The target is the sensor histidine kinase TmoS from an Anaerolineae bacterium.

Target sequence: MAKILIIEDADELRDMMTTLVERMGYEVIVAADGLEGVKMAKSDQPDLIILDLMMPVASGDLTLGYIRSTEGMKDIPVVVVSAHPSARAIAEKLEAYCIEKPFGFPELKKLIDRILQPQVEE

Starting minibinder: SKAKKIKAAEDRFARDIYEHQATFLRNKKEAKAAAEKKPSKKDREAFYKRLKEIFESFDKRMAKIRAQ

This is the structural model for those sequences.
Amino acid sequence: MAKILIIEDADELRDMMTTLVERMGYEVIVAADGLEGVKMAKSDQPDLIILDLMMPVASGDLTLGYIRSTEGMKDIPVVVVSAHPSARAIAEKLEAYCIEKPFGFPELKKLIDRILQPQVEE
Amino acid sequence: SKAKKIKAAEDRFARDIYEHQATFLRNKKEAKAAAEKKPSKKDREAFYKRLKEIFESFDKRMAKIRAQ
Repeated sequence: MAKILIIEDADELRDMMTTLVERMGYEVIVAADGLEGVKMAKSDQPDLIILDLMMPVASGDLTLGYIRSTEGMKDIPVVVVSAHPSARAIAEKLEAYCIEKPFGFPELKKLIDRILQPQVEE
Repeated sequence: SKAKKIKAAEDRFARDIYEHQATFLRNKKEAKAAAEKKPSKKDREAFYKRLKEIFESFDKRMAKIRAQ
């Protein structure tokens, strides 16, 4: 079963996202900030990372930059889910997908499934 | 058809989740502008209560469709 790391500092949104992603059929691990997120990415080797860019501790763009520069995690697919006005530009530069907040649940599900389970839809 | 009913239930769920996020994000932005640091216990409880209602409503609709 694919494992997804969610990095989000707002407890409420992190809990909501966890429930949504678990119902999609994925295992979820969580981090409340970028430092915790990097530690978990190293130790648990998730198959995909969902990352908010607007975090007060170790901003999301710094977190994504560190992931992309670090052997062993640089190739993990990242989906940026953010209200940051420059989120798409940051994601493009650092080779990540981007979904704006508030996100459409079907858009997020379709993207995660496409990245992790590239199958013909039926 | 069942497929159309499933799609309608999924669309309603998606709208409810989107609206719930939008409300939370708006409230968070307003709290930050007012220099408030944390949501109140009541606000946190209301968030989770509404979220539970959204999931239960979806599950109830899906169960009804499957029983047809």

All structures and binding effects here are computed predictions, not measurements.

Step 1. K4E/D43H replaces binder Lys4 and Asp43, neither in steady contact with the target. How does the variant fare against the starting design?

Result: It is predicted to fare better and becomes the baseline. Neither new residue makes steady contact, so the contacts do not explain the gain.

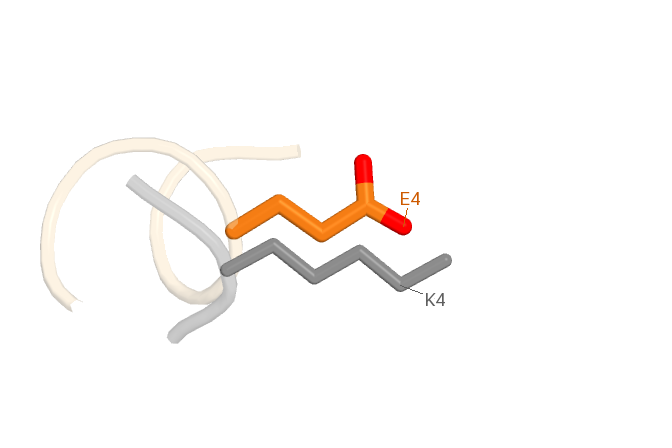
K4E, with the old side chain gray and the new orange; target residues, blue elsewhere, are too distant to draw. Here and below, any dashes link polar atoms that lie close in one sampled model; the text counts only contacts that most of the models share.

Step 2. Binder Tyr18 rests on target Pro102 and Phe103, while binder Arg44 forms salt bridges with target Asp11 and Glu12. Does Y18L/R44P improve binding, or is it a liability?

Result: It is a major predicted liability. Leu18 keeps both partners, but Pro44 only grazes Glu12. Proline removes the salt bridges and may also distort the second helix.

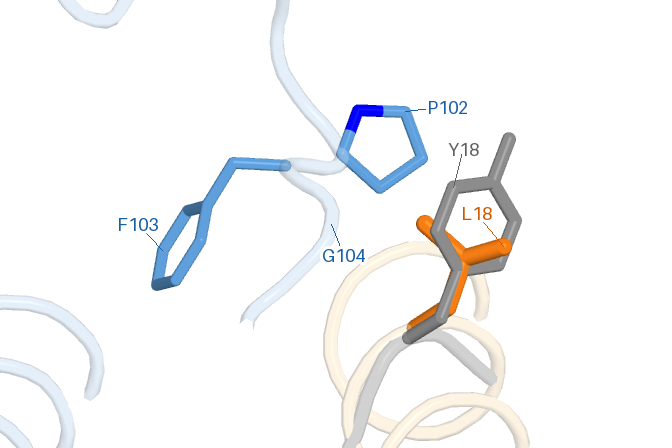
Y18L beside target Pro102, Phe103 and Gly104.

Step 3. Binder Phe24 lies against target Ala10, Glu12 and Leu13, and binder Phe55 against target Thr19, Leu20 and Arg23. What is the binding outcome of F24N/F55S?

Result: A large predicted reduction. The binder cannot be placed reliably; smaller polar residues probably fail to replace the rings' hydrophobic packing.

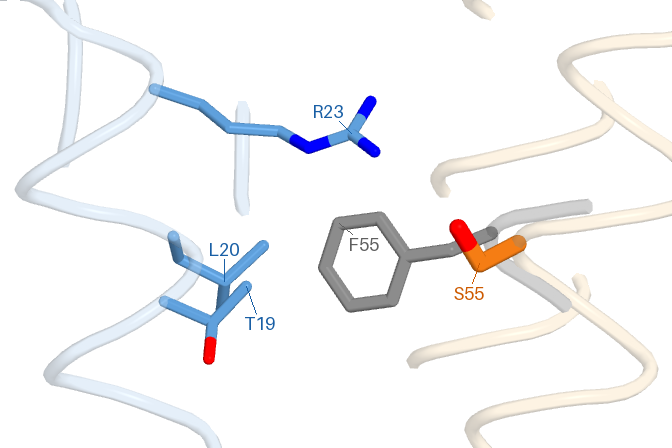
F55S, overlaid on the earlier pose, with target Thr19, Leu20 and Arg23.

Step 4. R12K/F55L changes binder Arg12, which has no steady partner, and Phe55, on target Thr19, Leu20 and Arg23. How does it compare with the baseline?

Result: It fares better in the prediction, and both edits carry forward. Leu55 retains Thr19 and Arg23, suggesting that a hydrophobic side chain suffices without a ring.

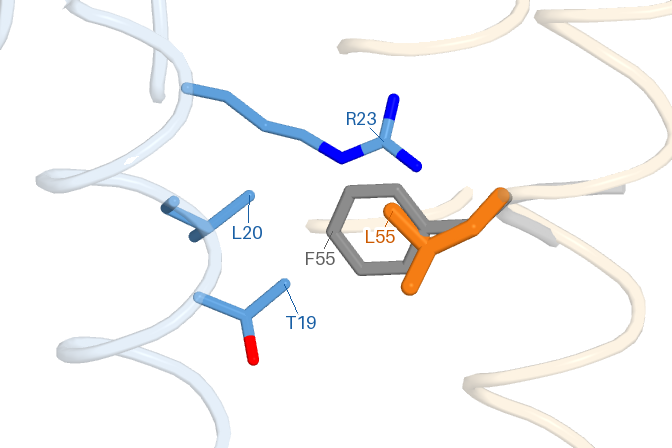
F55L with target Thr19, Leu20 and Arg23.

Step 5. Binder Gln21 touches target Met16, Pro102 and Phe103, hydrogen-bonding to Phe103's backbone. Binder Arg44 pairs with target Asp11 and Glu12. Does Q21L/R44H help or hurt?

Result: It badly hurts predicted binding. Leu21 adds target Leu13 but loses the hydrogen bond, and His44 trades both salt bridges for a hydrogen bond to Glu12. Extra packing apparently cannot compensate.

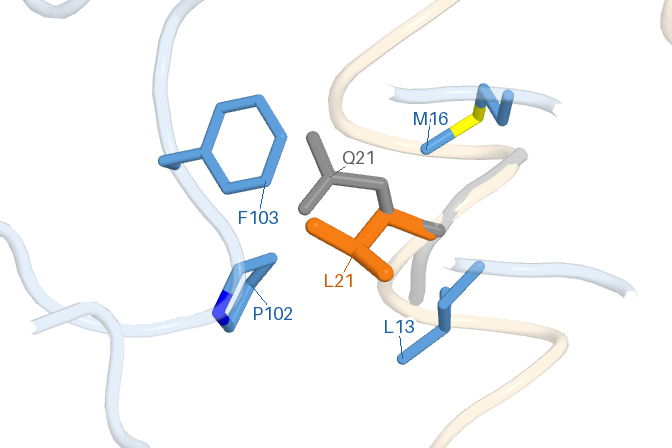
Q21L among target Leu13, Met16, Pro102 and Phe103.

Step 6. Binder Phe24 covers target Ala10, Glu12 and Leu13; binder Phe47 meets target Glu12 and Met16. What does F24L/F47L do to binding?

Result: A steep computed drop. Leu24 loses Ala10, and Leu47 merely brushes Glu12. Lost packing seems to outweigh new salt bridges from binder Lys28 to target Glu8 and Asp9.

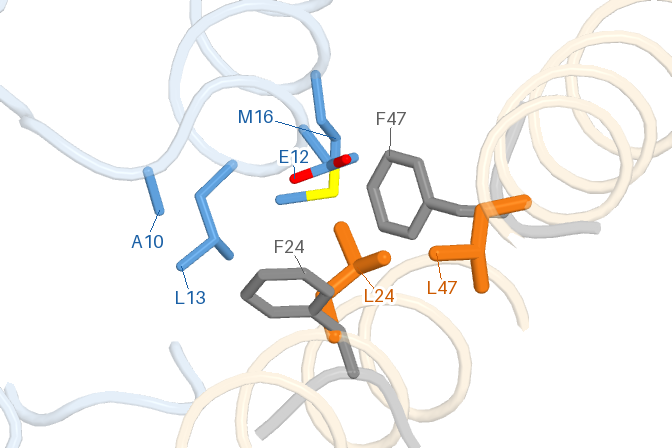
F24L/F47L with target Ala10, Glu12, Leu13 and Met16.

Step 7. R44A/F47I changes binder Arg44, paired with target Asp11 and Glu12, and binder Phe47, against target Glu12 and Met16. How does it fare?

Result: It is predicted to fare far worse. Ala44 hardly reaches Glu12, and Ile47 loses Met16. The missing salt bridges, the reduced packing or both may be responsible.

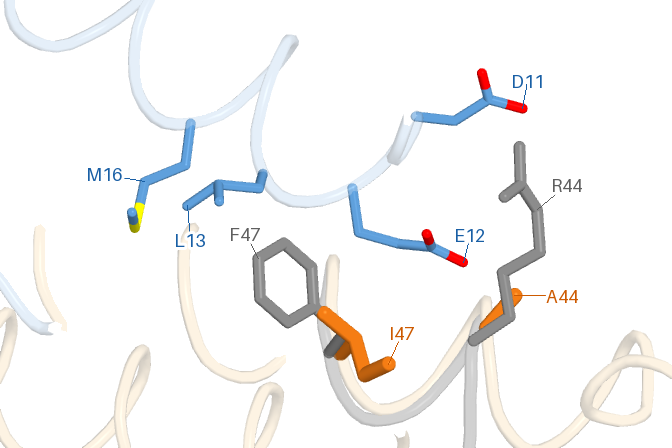
R44A/F47I with target Asp11, Glu12, Leu13 and Met16.

Step 8. Binder Phe24 contacts target Ala10, Glu12 and Leu13, and binder Asp59 forms a salt bridge with target Arg23. Is F24E/D59E an improvement or a liability?

Result: A severe predicted liability, with no dependable bound arrangement. Glu24 would put negative charge near Glu12 and the nonpolar Leu13, a plausible cause.

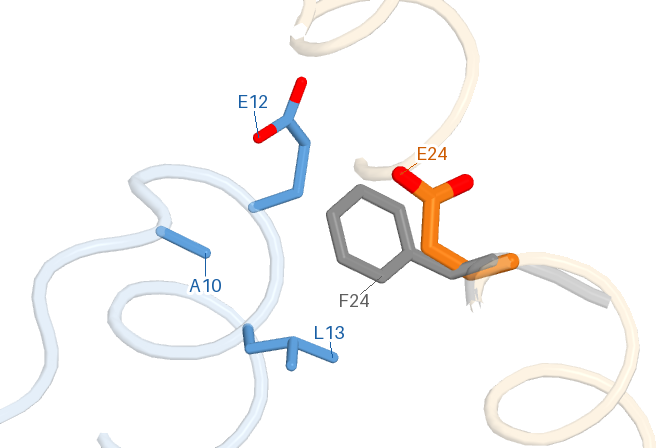
F24E, overlaid on the earlier pose, with target Ala10, Glu12 and Leu13.

Step 9. Binder Phe13 sits against target Leu20 and Phe105, and binder Phe24 against target Ala10, Glu12 and Leu13. What is the outcome of F13Y/F24W?

Result: A reduction in modelled binding. Trp24 keeps the same partners, while Tyr13 loses Leu20. The hydroxyl may suit that nonpolar patch poorly, though tryptophan's bulk could also matter.

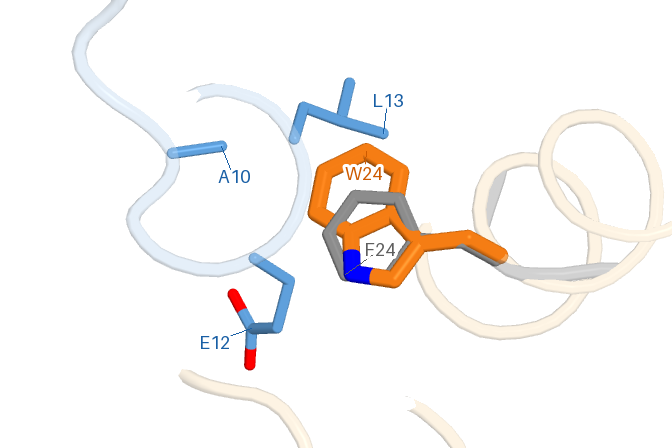
F24W with target Ala10, Glu12 and Leu13.

Step 10. Q21Y replaces binder Gln21, which touches target Met16 and Pro102 and hydrogen-bonds to the Phe103 backbone. How does it compare with the baseline?

Result: It is expected to bind far worse. Tyr21 additionally reaches target Leu13 and Lys101 but lacks the hydrogen bond, which appears to matter more than broader contact.

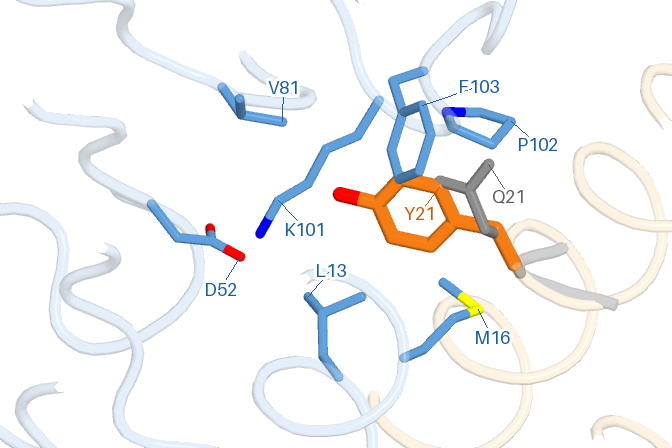
Q21Y with target Leu13, Met16, Lys101, Pro102 and Phe103.

Step 11. Binder Tyr48 lies along target Glu12 and Asp15, hydrogen-bonding to the latter. Does Y48F strengthen or weaken binding?

Result: It greatly weakens predicted binding. Phe48 keeps the packing but loses the bond. Binder Arg44 also loses its salt bridge to Glu12, and binder Leu55 its contact with target Thr19, so the hydroxyl may steady the wider interface.

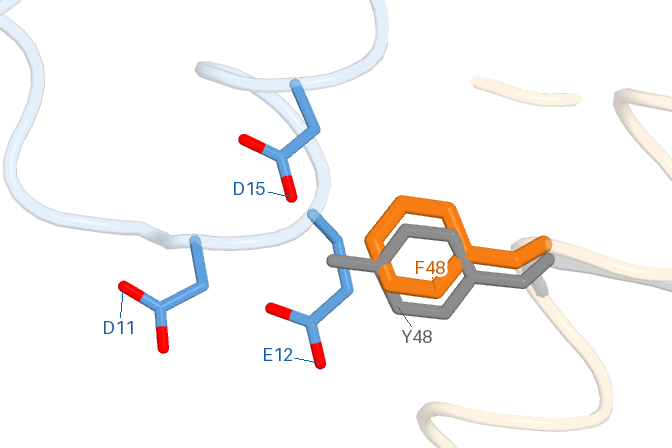
Y48F with target Asp11, Glu12 and Asp15.

Step 12. Binder His20 makes only glancing contact with target Met16. What is the binding outcome of H20L?

Result: A predicted improvement, which becomes the baseline. Binder Leu20 still only skims Met16, but binder Phe47 now reaches target Leu13. The benefit may be indirect, perhaps through leucine's preference for helices.

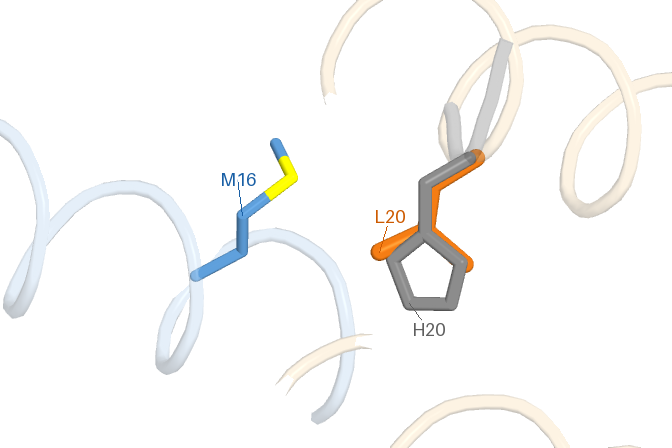
H20L near target Met16.

Step 13. Binder Phe13 rests on target Leu20 and Phe105, while binder Phe58 just brushes target Arg23. How does F13Q/F58R fare?

Result: Far worse, by prediction. Gln13 makes no steady contact, and Arg58 puts positive charge near Arg23. Lost hydrophobic packing and repulsion are both plausible causes.

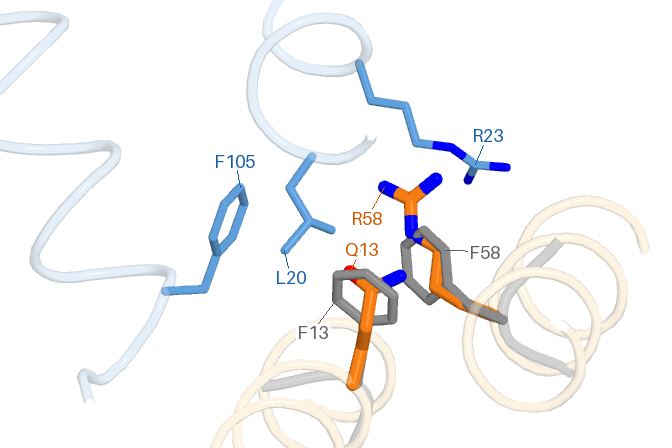
F13Q/F58R with target Leu20, Arg23 and Phe105.

Step 14. Binder Leu25 touches target Lys101 and Pro102, and binder Asp59 pairs with target Arg23. Does L25V/D59Q help, or is it a liability?

Result: It is a large computed liability. Val25 keeps its partners, but Gln59 loses the salt bridge. The binder shifts, giving up contacts with target Leu20, Phe105 and Pro106, so that bridge may help position it.

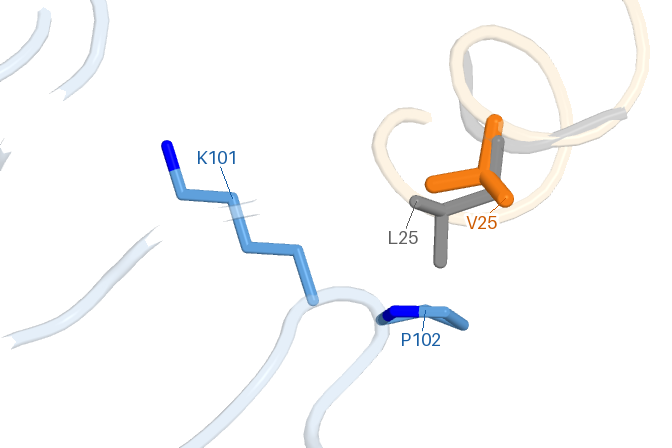
L25V with target Lys101 and Pro102, the old binder overlaid on the new pose.

Step 15. Binder Phe24 meets target Ala10, Glu12 and Leu13; binder Phe47 meets target Glu12, Leu13 and Met16. What comes of F24Y/F47L?

Result: A large fall in predicted binding. Tyr24 retains its partners, Leu47 keeps only Glu12, and binder Arg44 loses its salt bridge to target Asp11. Leucine may be too small here, though neither edit is tested alone.

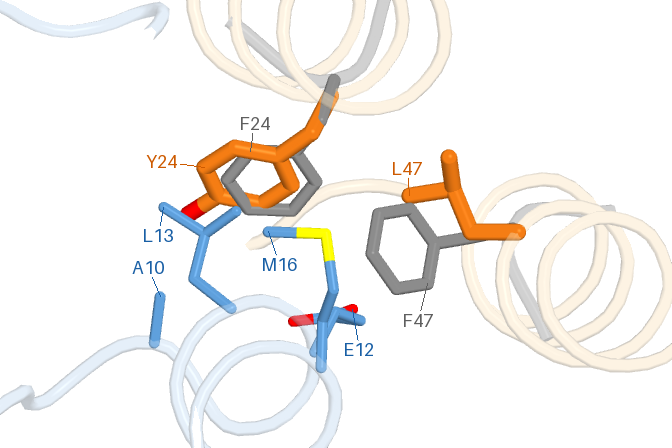
F24Y/F47L with target Ala10, Glu12, Leu13 and Met16.

Step 16. Q21H changes binder Gln21, which adjoins target Met16 and Pro102 and bonds to the Phe103 backbone. How does this variant fare?

Result: It is predicted to fare worse. His21 keeps the hydrogen bond and adds target Leu13 and Lys101. The bond may explain why histidine costs less than tyrosine, while flexible glutamine presumably fits better.

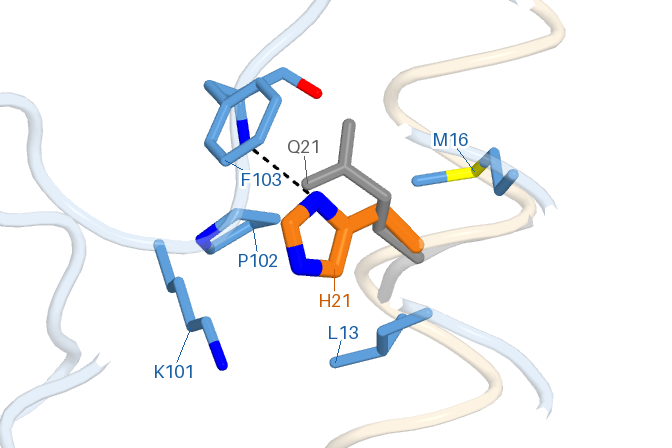
Q21H with target Leu13, Met16, Lys101, Pro102 and Phe103.

Step 17. Binder Phe13 contacts target Leu20 and Phe105, and binder Phe47 contacts target Glu12, Leu13 and Met16. Does F13M/F47N improve or impair binding?

Result: It sharply impairs modelled binding. Met13 keeps only Phe105, and Asn47 hydrogen-bonds to Glu12 but leaves Leu13 and Met16. The new bond probably cannot repay the lost hydrophobic contact.

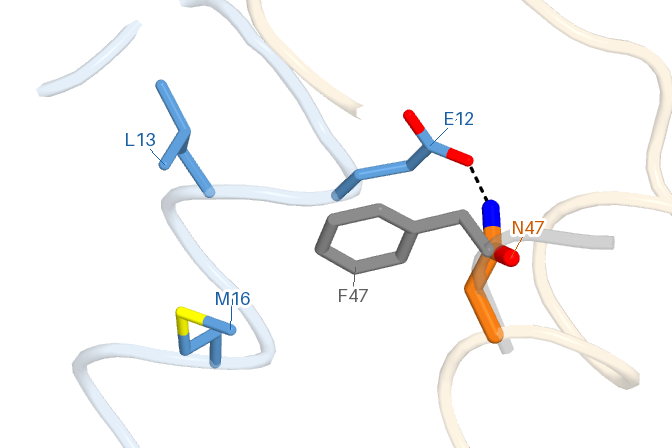
F47N with target Glu12, Leu13 and Met16.

The best design carries K4E/R12K/H20L/D43H/F55L. It is predicted to bind far better than the start, with a confidently modelled interface.

Final sequence: SKAEKIKAAEDKFARDIYELQATFLRNKKEAKAAAEKKPSKKHREAFYKRLKEILESFDKRMAKIRAQ

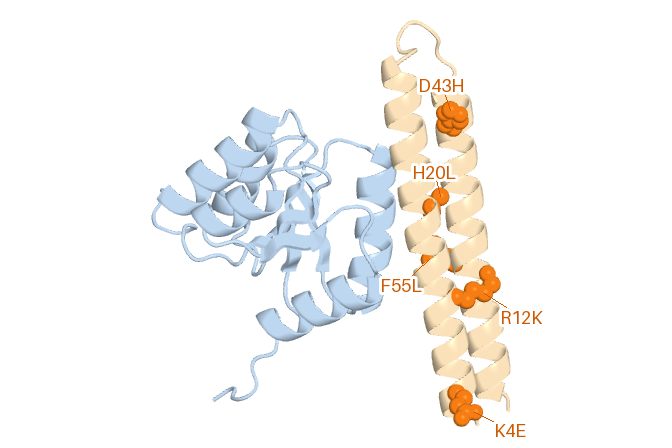
The final complex, with the target pale blue, the binder pale orange and side chains that differ from the start as orange spheres.

The predictions favor hydrophobic packing held in place by specific polar contacts. On the binder's first helix, they favor Phe13 against target Leu20 and Phe105, Phe24 against target Ala10, Glu12 and Leu13, and Gln21 bonded to the target's Phe103 backbone. Binder Tyr18 and Leu25 cover the loop around target Pro102.

On the second helix, they favor Phe47 over target Leu13 and Met16, Tyr48 bonded to target Asp15, and complementary charges: Arg44 for target Asp11 and Glu12, and Asp59 for target Arg23. Leucine serves well at binder positions 20 and 55.

Single edits support binder Leu20, Gln21 and Tyr48; the other preferences are inferred from paired edits. The predictions argue against trading hydrogen bonds for bulk, making the phenylalanines at 13, 24 and 47 smaller or polar, removing salt bridges, and placing like charges near target Glu12 or Arg23.